Variants of a minibinder against a PhzF family phenazine biosynthesis protein

The target was a phenazine biosynthesis protein of the PhzF family, with the sequence: MRQYIVDAFTKEIFHGNPAAVCVMDTWISDELMQKIAVENNLLETAFVVKENNYHIRWFTPGKEVDLCGHATLASAYVLSRFYDTEAGSFAFDSLSGELITT

The starting design was an 85-residue minibinder: GRILRREPDLDSFTIRPDPDDPDYQILSMDLIEVYEDDDGVEREGDATLDVPTLKSLPPREAFDIFFAEAAERFGLYSLEVREVN

In silico complex, binder last:
């Protein structure tokens, strides 16, 4: 597992809305994901696994949530920068369905 | 009125096909502009950052353009990304 902290559109320290992005080879338990989100204590923590498409799940420190554009932006940027650099973009599968397509 | 601050709505971020040009996609995000009207009263207005990029671009280049437009058009500085160990 590699974890990234993404803080978008900040001009000053502590004015951003940082999100954590965990990129994994395989899923870990729901309990462990929730514990990681609690330890991060950020607005949201995204967990991303590449299966056929990228599959993304979002956790607040309190619970899993169904849809988060903030953590999706953070995840898409991390993947675009460090994992999938070729044209054609990528798609996410989520509990709410596909969020970003090619 | 003068703009006092801009508050991006990161939860609104989406990528969609450009309806006018099939070679393009639009990276889109809403924001609130907080401004002072002519009477000195603070008010809010809605704005949208829509950034067309070629679908053929590597995704990183599309995002680089998006963040550059956010900074140029709205004074929203680009993100910081760091790996945590």
């Amino acid at each position: 597992m590699r974890q990234y902290i993404v803080d978008a559109f900040t001009k000053e320290i502590f004015h951003g809305n940082p999100a954590a992005v965990c990129v994994m080879d395989t899923w870990i338990s729901d309990e462990l994901m929730q514990k990681i989100a609690v330890e991060n204590n950020l607005l949201e923590t995204a967990f991303v696994v590449k299966e056929n498409n990228y599959h993304i799940r979002w956790f607040t420190p309190g619970k899993e949530v169904d849809l988060c554009g903030h953590a999706t932006l953070a995840s898409a940027y991390v993947l675009s920068r460090f994992y999938d650099t070729e044209a054609g973009s990528f798609a996410f599968d989520s509990l709410s369905g596909e969020l970003i397509t090619t | 009125g003068r703009i006092l601050r801009r508050e991006p709505d990161l939860d609104s971020f989406t990528i969609r096909p450009d309806p006018d040009d099939p070679d393009y996609q639009i990276l889109s995000m809403d924001l609130i502009e907080v401004y002072e009207d002519d009477d000195g009263v603070e008010r809010e207005g809605d704005a949208t950052l829509d950034v067309p990029t070629l679908k053929s671009l590597p995704p990183r280049e599309a995002f680089d353009i998006f963040f550059a437009e956010a900074a140029e058009r709205f004074g929203l500085y680009s993100l910081e990304v760091r790996e945590v160990n």

All structures and binding outcomes were computed predictions, untested by experiment.

The first binder mutant, p.Phe13His + p.Asp64Ile, lowered predicted affinity relative to the starting design, the initial reference. Binder Phe13 had rested against target Leu73, while Asp64, in helix 1, had no stable partner. The mutant could not be placed reliably on the target, so contacts did not reveal which mutation was responsible.

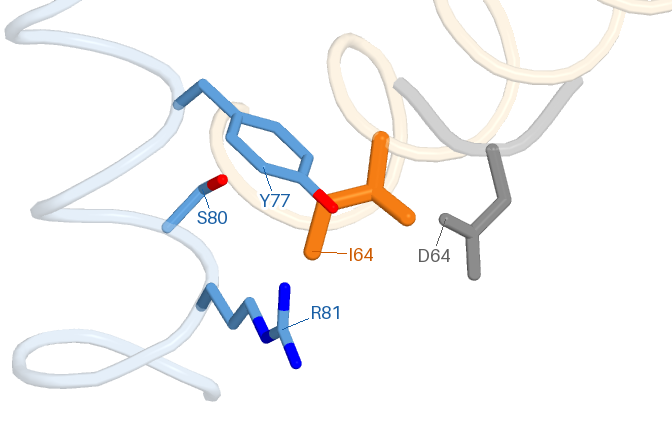
Binder p.Asp64Ile is overlaid on the reference pose, with the old side chain gray, the new one orange, and target Tyr77, Ser80 and Arg81 blue. Dashes in these pictures mark polar contacts in a single prediction; the text counts only contacts that most of the models share.

With p.Leu76Ala, computed binding was essentially unchanged. Leucine in this binder loop had lain against target Phe9, whereas alanine only grazed target Lys11. Binder Phe67 and Ala70 also left Phe9, but binder Ile15 and Phe63 reached target Phe90, which may have compensated. The mutation was not kept.

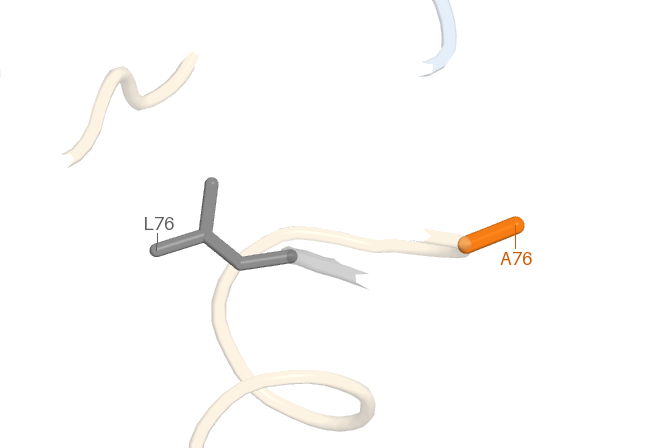
Binder p.Leu76Ala is shown with the old binder overlaid on the new pose and no target residue near enough to draw.

The pair p.Glu72Ile + p.Glu80Asp was predicted to destabilize the complex. Binder Glu72 had made no consistent contact, and Glu80, in strand 5, had shared a backbone hydrogen bond with target Asp7. Aspartate generally suits strands less well than glutamate, but with an uncertain pose and two mutations, the cause remained unresolved.

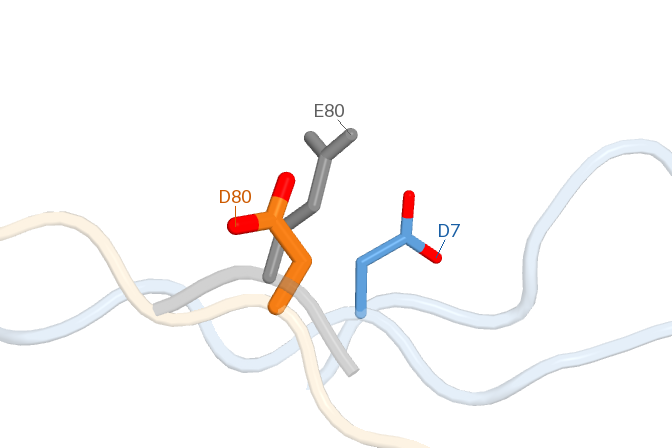
Binder p.Glu80Asp is shown beside target Asp7.

Predicted affinity rose sharply with p.Pro59Leu, which became the reference. At the start of helix 1, leucine kept proline's contacts with target Ser80 and Phe90, gave up Ser89 and formed a backbone hydrogen bond with target Ala87. Proline lacks an amide hydrogen, so supplying one probably helped the helix engage this target loop. Nearby, binder Pro58 met target Glu86, and binder Arg60 bonded to the backbone of target Thr85. Binder Asp11 also gained a bond to the backbone of target Gly69 and no longer lay near the like charge of target Glu44.

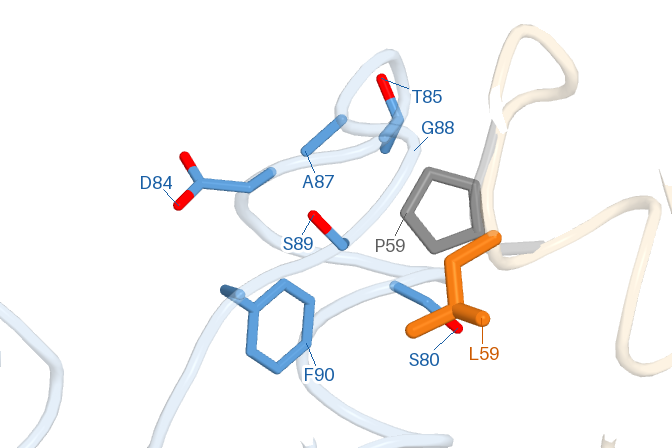
Binder p.Pro59Leu is shown among target Ser80, Thr85, Ala87, Ser89 and Phe90.

For p.Tyr77Gly + p.Leu79Val, computed binding went up, and both mutations joined Leu59 in the reference. Binder Tyr77 had leaned on target Lys11, while glycine only skimmed target Phe9, Thr10 and Lys11. In strand 5, valine retained target Ala8 and Tyr77 but no longer reached Val6. Binder Leu10 gained contact with target Asn17, and the backbone of binder Arg60 bonded to target Arg81. A flexible loop and a compact, strand-favoring residue may have seated the binder better, although neither mutation was tested alone.

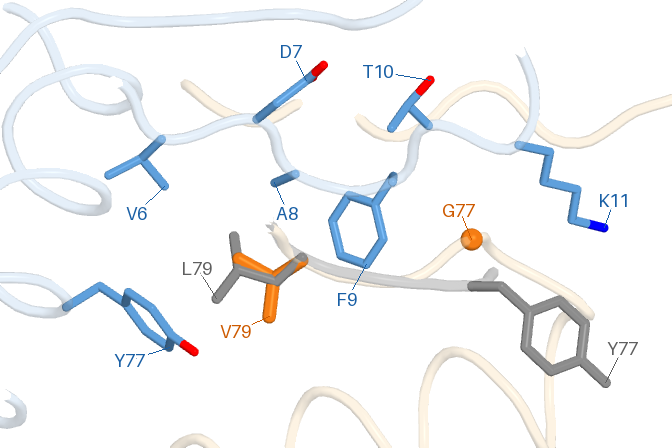
Binder p.Tyr77Gly + p.Leu79Val is shown against target Val6 through Lys11 and target Tyr77.

The mutant p.Gly77Tyr + p.Val79Lys was predicted to destabilize the complex severely. The restored tyrosine made only glancing contact with target Phe9 and Thr10. Lysine kept target Tyr77 but lost Ala8, and the bond from binder Arg60 to target Arg81 disappeared. Placing a charge in a hydrophobic patch was a plausible cost, though it could not be separated from the loss of glycine.

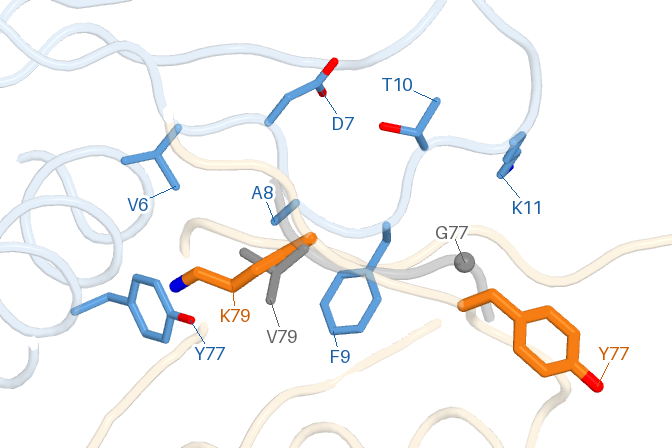
Target Val6 through Lys11 and target Tyr77 are drawn around binder p.Gly77Tyr + p.Val79Lys.

Combining p.Phe13Gln + p.Val79Met made predicted affinity fall steeply. Glutamine still touched target Leu73, and methionine added target Val6 to valine's partners. Hydrogen bonds were lost between binder Gln25 and target Gly88 and between binder Arg60 and target Arg81. A polar amide may have been a poor match for leucine, and the longer methionine may have shifted the binder.

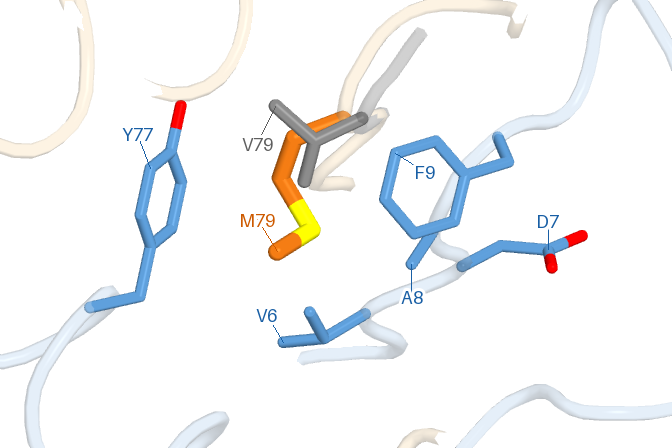
Binder p.Val79Met is shown with target Val6, Asp7, Ala8, Phe9 and Tyr77.

Computed binding went down by a large margin for p.Leu59Pro + p.Gly77Trp. Proline lost the backbone bond to target Ala87 and contact with Gly88, while tryptophan settled against target Lys11. Binder Arg60 lost its bond to target Arg81 and sat near that residue's like charge, and binder Ile15 and Gln25 released target Thr101 and Gly88, respectively. This agreed with the earlier benefit of Leu59, although tryptophan may have contributed.

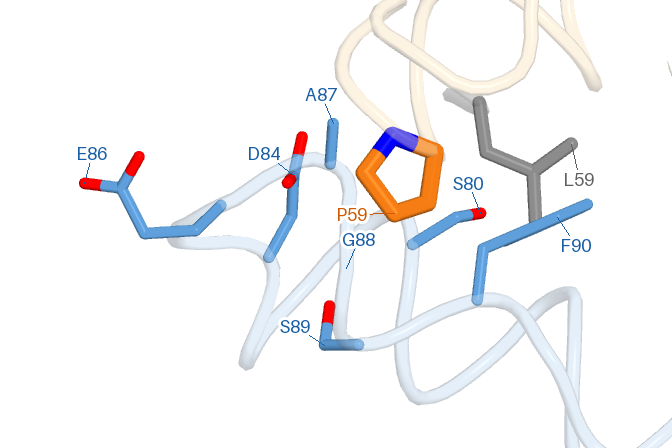
Binder p.Leu59Pro is shown near target Ser80, Glu86, Ala87, Gly88 and Phe90.

On its own, p.Val79Met lowered predicted affinity. Methionine again reached target Val6 as well as Ala8 and Tyr77, but binder Leu10 lost target Asn17 and binder Gln25 lost target Gly88. Extra length here therefore seemed to disturb the fit elsewhere. The fall was smaller than with p.Phe13Gln + p.Val79Met, suggesting that glutamine had carried its own cost.

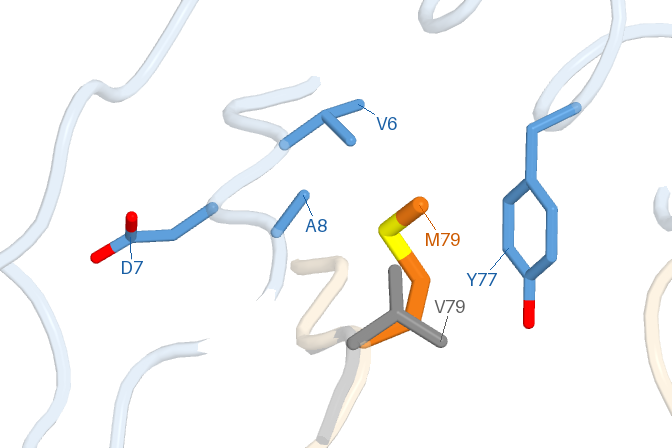
Target Val6, Asp7, Ala8 and Tyr77 are drawn beside binder p.Val79Met.

The mutation p.Val81Leu left predicted affinity about level and was not retained. This strand 5 position still contacted target Val6, Tyr77 and Phe82, and exchanged target Tyr4 for Val78. The hydrophobic site apparently accepted either side chain, even though binder Ile15 lost target Thr101 and binder Arg60 lost its bond to target Arg81.

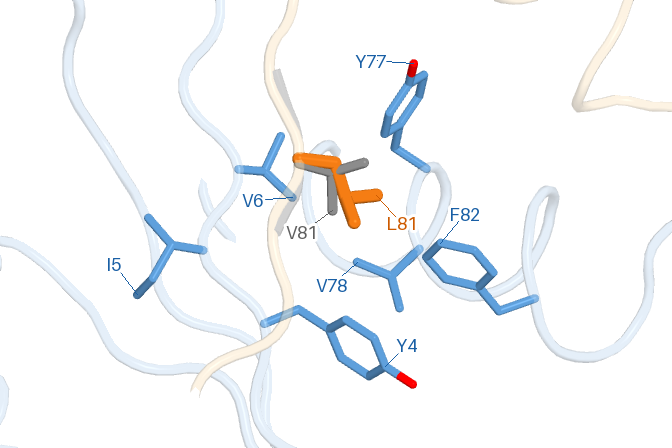
Binder p.Val81Leu is shown among target Tyr4, Val6, Tyr77, Val78 and Phe82.

Reversing a charge with p.Glu80Arg had no appreciable effect on computed binding, and the reference stood. Arginine preserved the backbone hydrogen bond with target Asp7, and only the contact of binder Ile15 with target Thr101 was lost. Pairing through the main chain probably explained why either charge was tolerated.

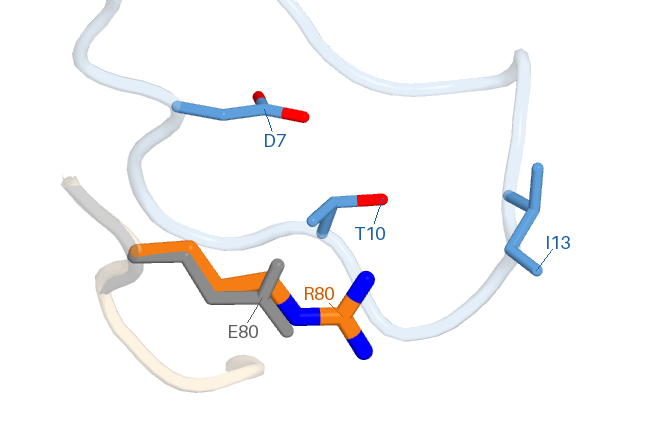
Binder p.Glu80Arg is shown with target Asp7, Thr10 and Ile13.

Introducing p.Phe13Glu was predicted to destabilize the complex. Glutamate stayed against target Leu73, now also touched by binder Ile15, and gained a hydrogen bond to target His70. However, binder Asp11 lost its bond to the His70 backbone, and binder Arg60 its bond to target Arg81. The new polar contact seemingly did not repay these losses and the removal of an aromatic ring from a nonpolar neighbor.

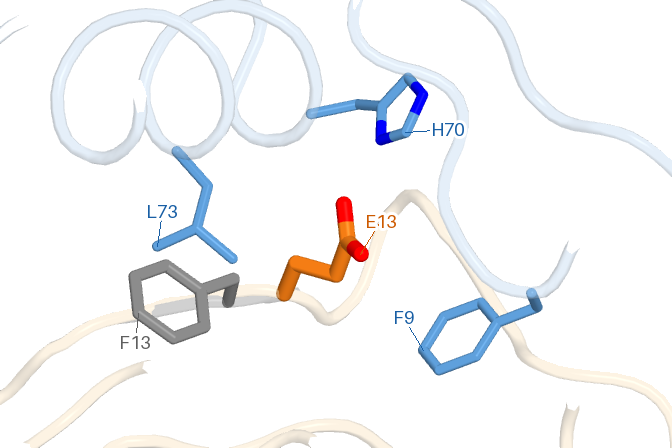
Target Phe9, His70 and Leu73 are drawn around binder p.Phe13Glu.

Predicted affinity held roughly steady with p.Gln25His, which was not carried forward. In strand 3, glutamine had bonded to the backbone of target Gly88, whereas histidine merely brushed Gly88 and Ser89. Binder Glu80 gained contact with target Thr10, so the lost bond was presumably either minor or offset.

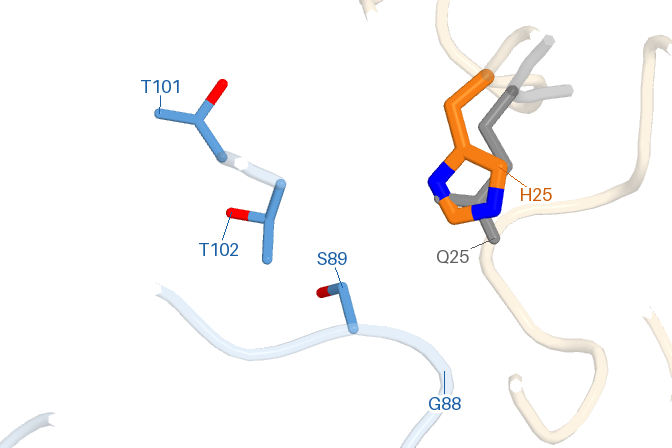
Binder p.Gln25His is shown near target Gly88, Ser89, Thr101 and Thr102.

With p.Leu10Met + p.Phe63Lys, computed binding dropped sharply. Binder Leu10 had nestled among target Ala8, Phe9, Asn17 and His70, and binder Phe63, in helix 1, had covered target Ala76 and Tyr77. No dependable pose was obtained for the mutant. Lysine would be expected to suit that nonpolar helical surface poorly, but its effect was not isolated from the loop mutation.

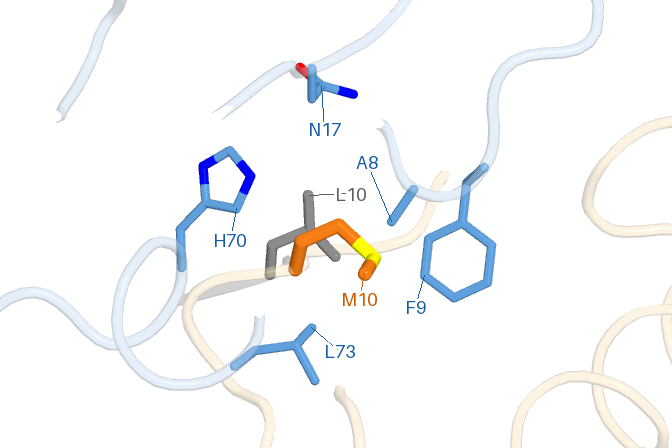
Binder p.Leu10Met is overlaid on the reference pose beside target Ala8, Phe9, Asn17, His70 and Leu73.

The mutant p.Ile26Val was predicted neither to stabilize nor to destabilize the complex appreciably, and it was set aside. Neither residue at this strand 3 position held a lasting contact with the target, consistent with the neutral result. Elsewhere, binder Glu80 met target Thr10 while binder Ile15 left target Thr101.

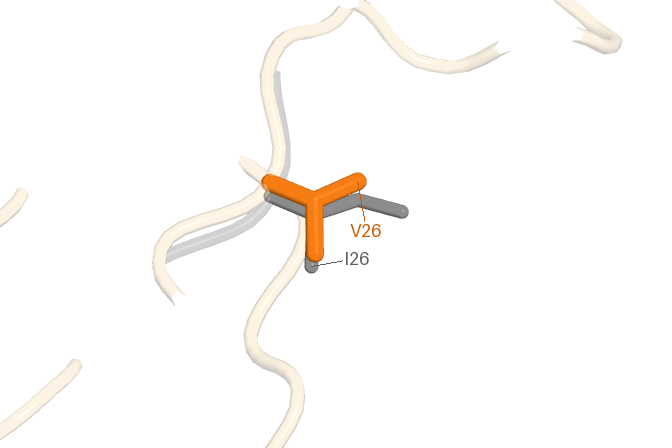
Binder p.Ile26Val is shown with no target residue close enough to draw.

Predicted affinity fell with p.Phe67Leu. From helix 1, phenylalanine had spanned target Ala8, Phe9 and Tyr77, but leucine did not reach Ala8. Binder Leu10 also lost target Asn17, and binder Arg60 lost its bond to target Arg81. The larger, flat ring probably filled the space between the target's strand and helix more completely.

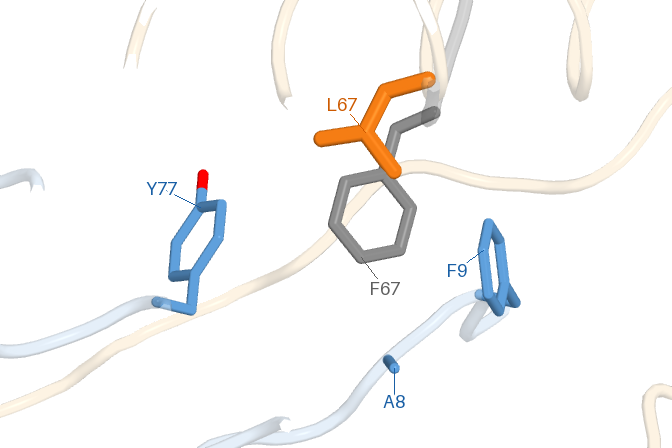
Binder p.Phe67Leu is shown against target Ala8, Phe9 and Tyr77.

The best design overall carried p.Pro59Leu + p.Tyr77Gly + p.Leu79Val, with a confidently modelled interface and far higher predicted affinity than the start. Its sequence was: GRILRREPDLDSFTIRPDPDDPDYQILSMDLIEVYEDDDGVEREGDATLDVPTLKSLPLREAFDIFFAEAAERFGLGSVEVREVN

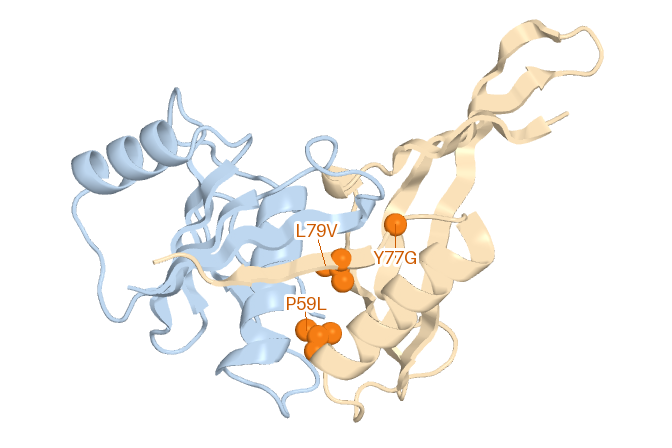
The whole final complex is shown with the target pale blue, the binder pale orange, and the side chains changed by p.Pro59Leu + p.Tyr77Gly + p.Leu79Val as orange spheres.

The predictions favored a binder whose residues 78 to 84 paired through the backbone with the target strand from Gln3 to Phe9. Within that stretch, they preferred compact valine at binder position 79, alongside glycine at 77, and accepted valine or leucine at 81 and either glutamate or arginine at 80. Hydrophobic binder residues covered the adjoining surface, with Leu10 and Phe67 on target Ala8 and Phe9, Phe13 on target Leu73, and Phe63 on target Ala76 and Tyr77. Single mutations supported the aromatic rings at 13 and 67, whereas positions 10 and 63 were tested only together. At binder position 59, the predictions strongly favored leucine, whose backbone could bond to target Ala87 while its side chain lay against target Ser80 and Phe90. They argued against proline at 59, long or charged side chains at 79, polar residues at 13 and a smaller aliphatic residue at 67, even where a replacement gained a local contact.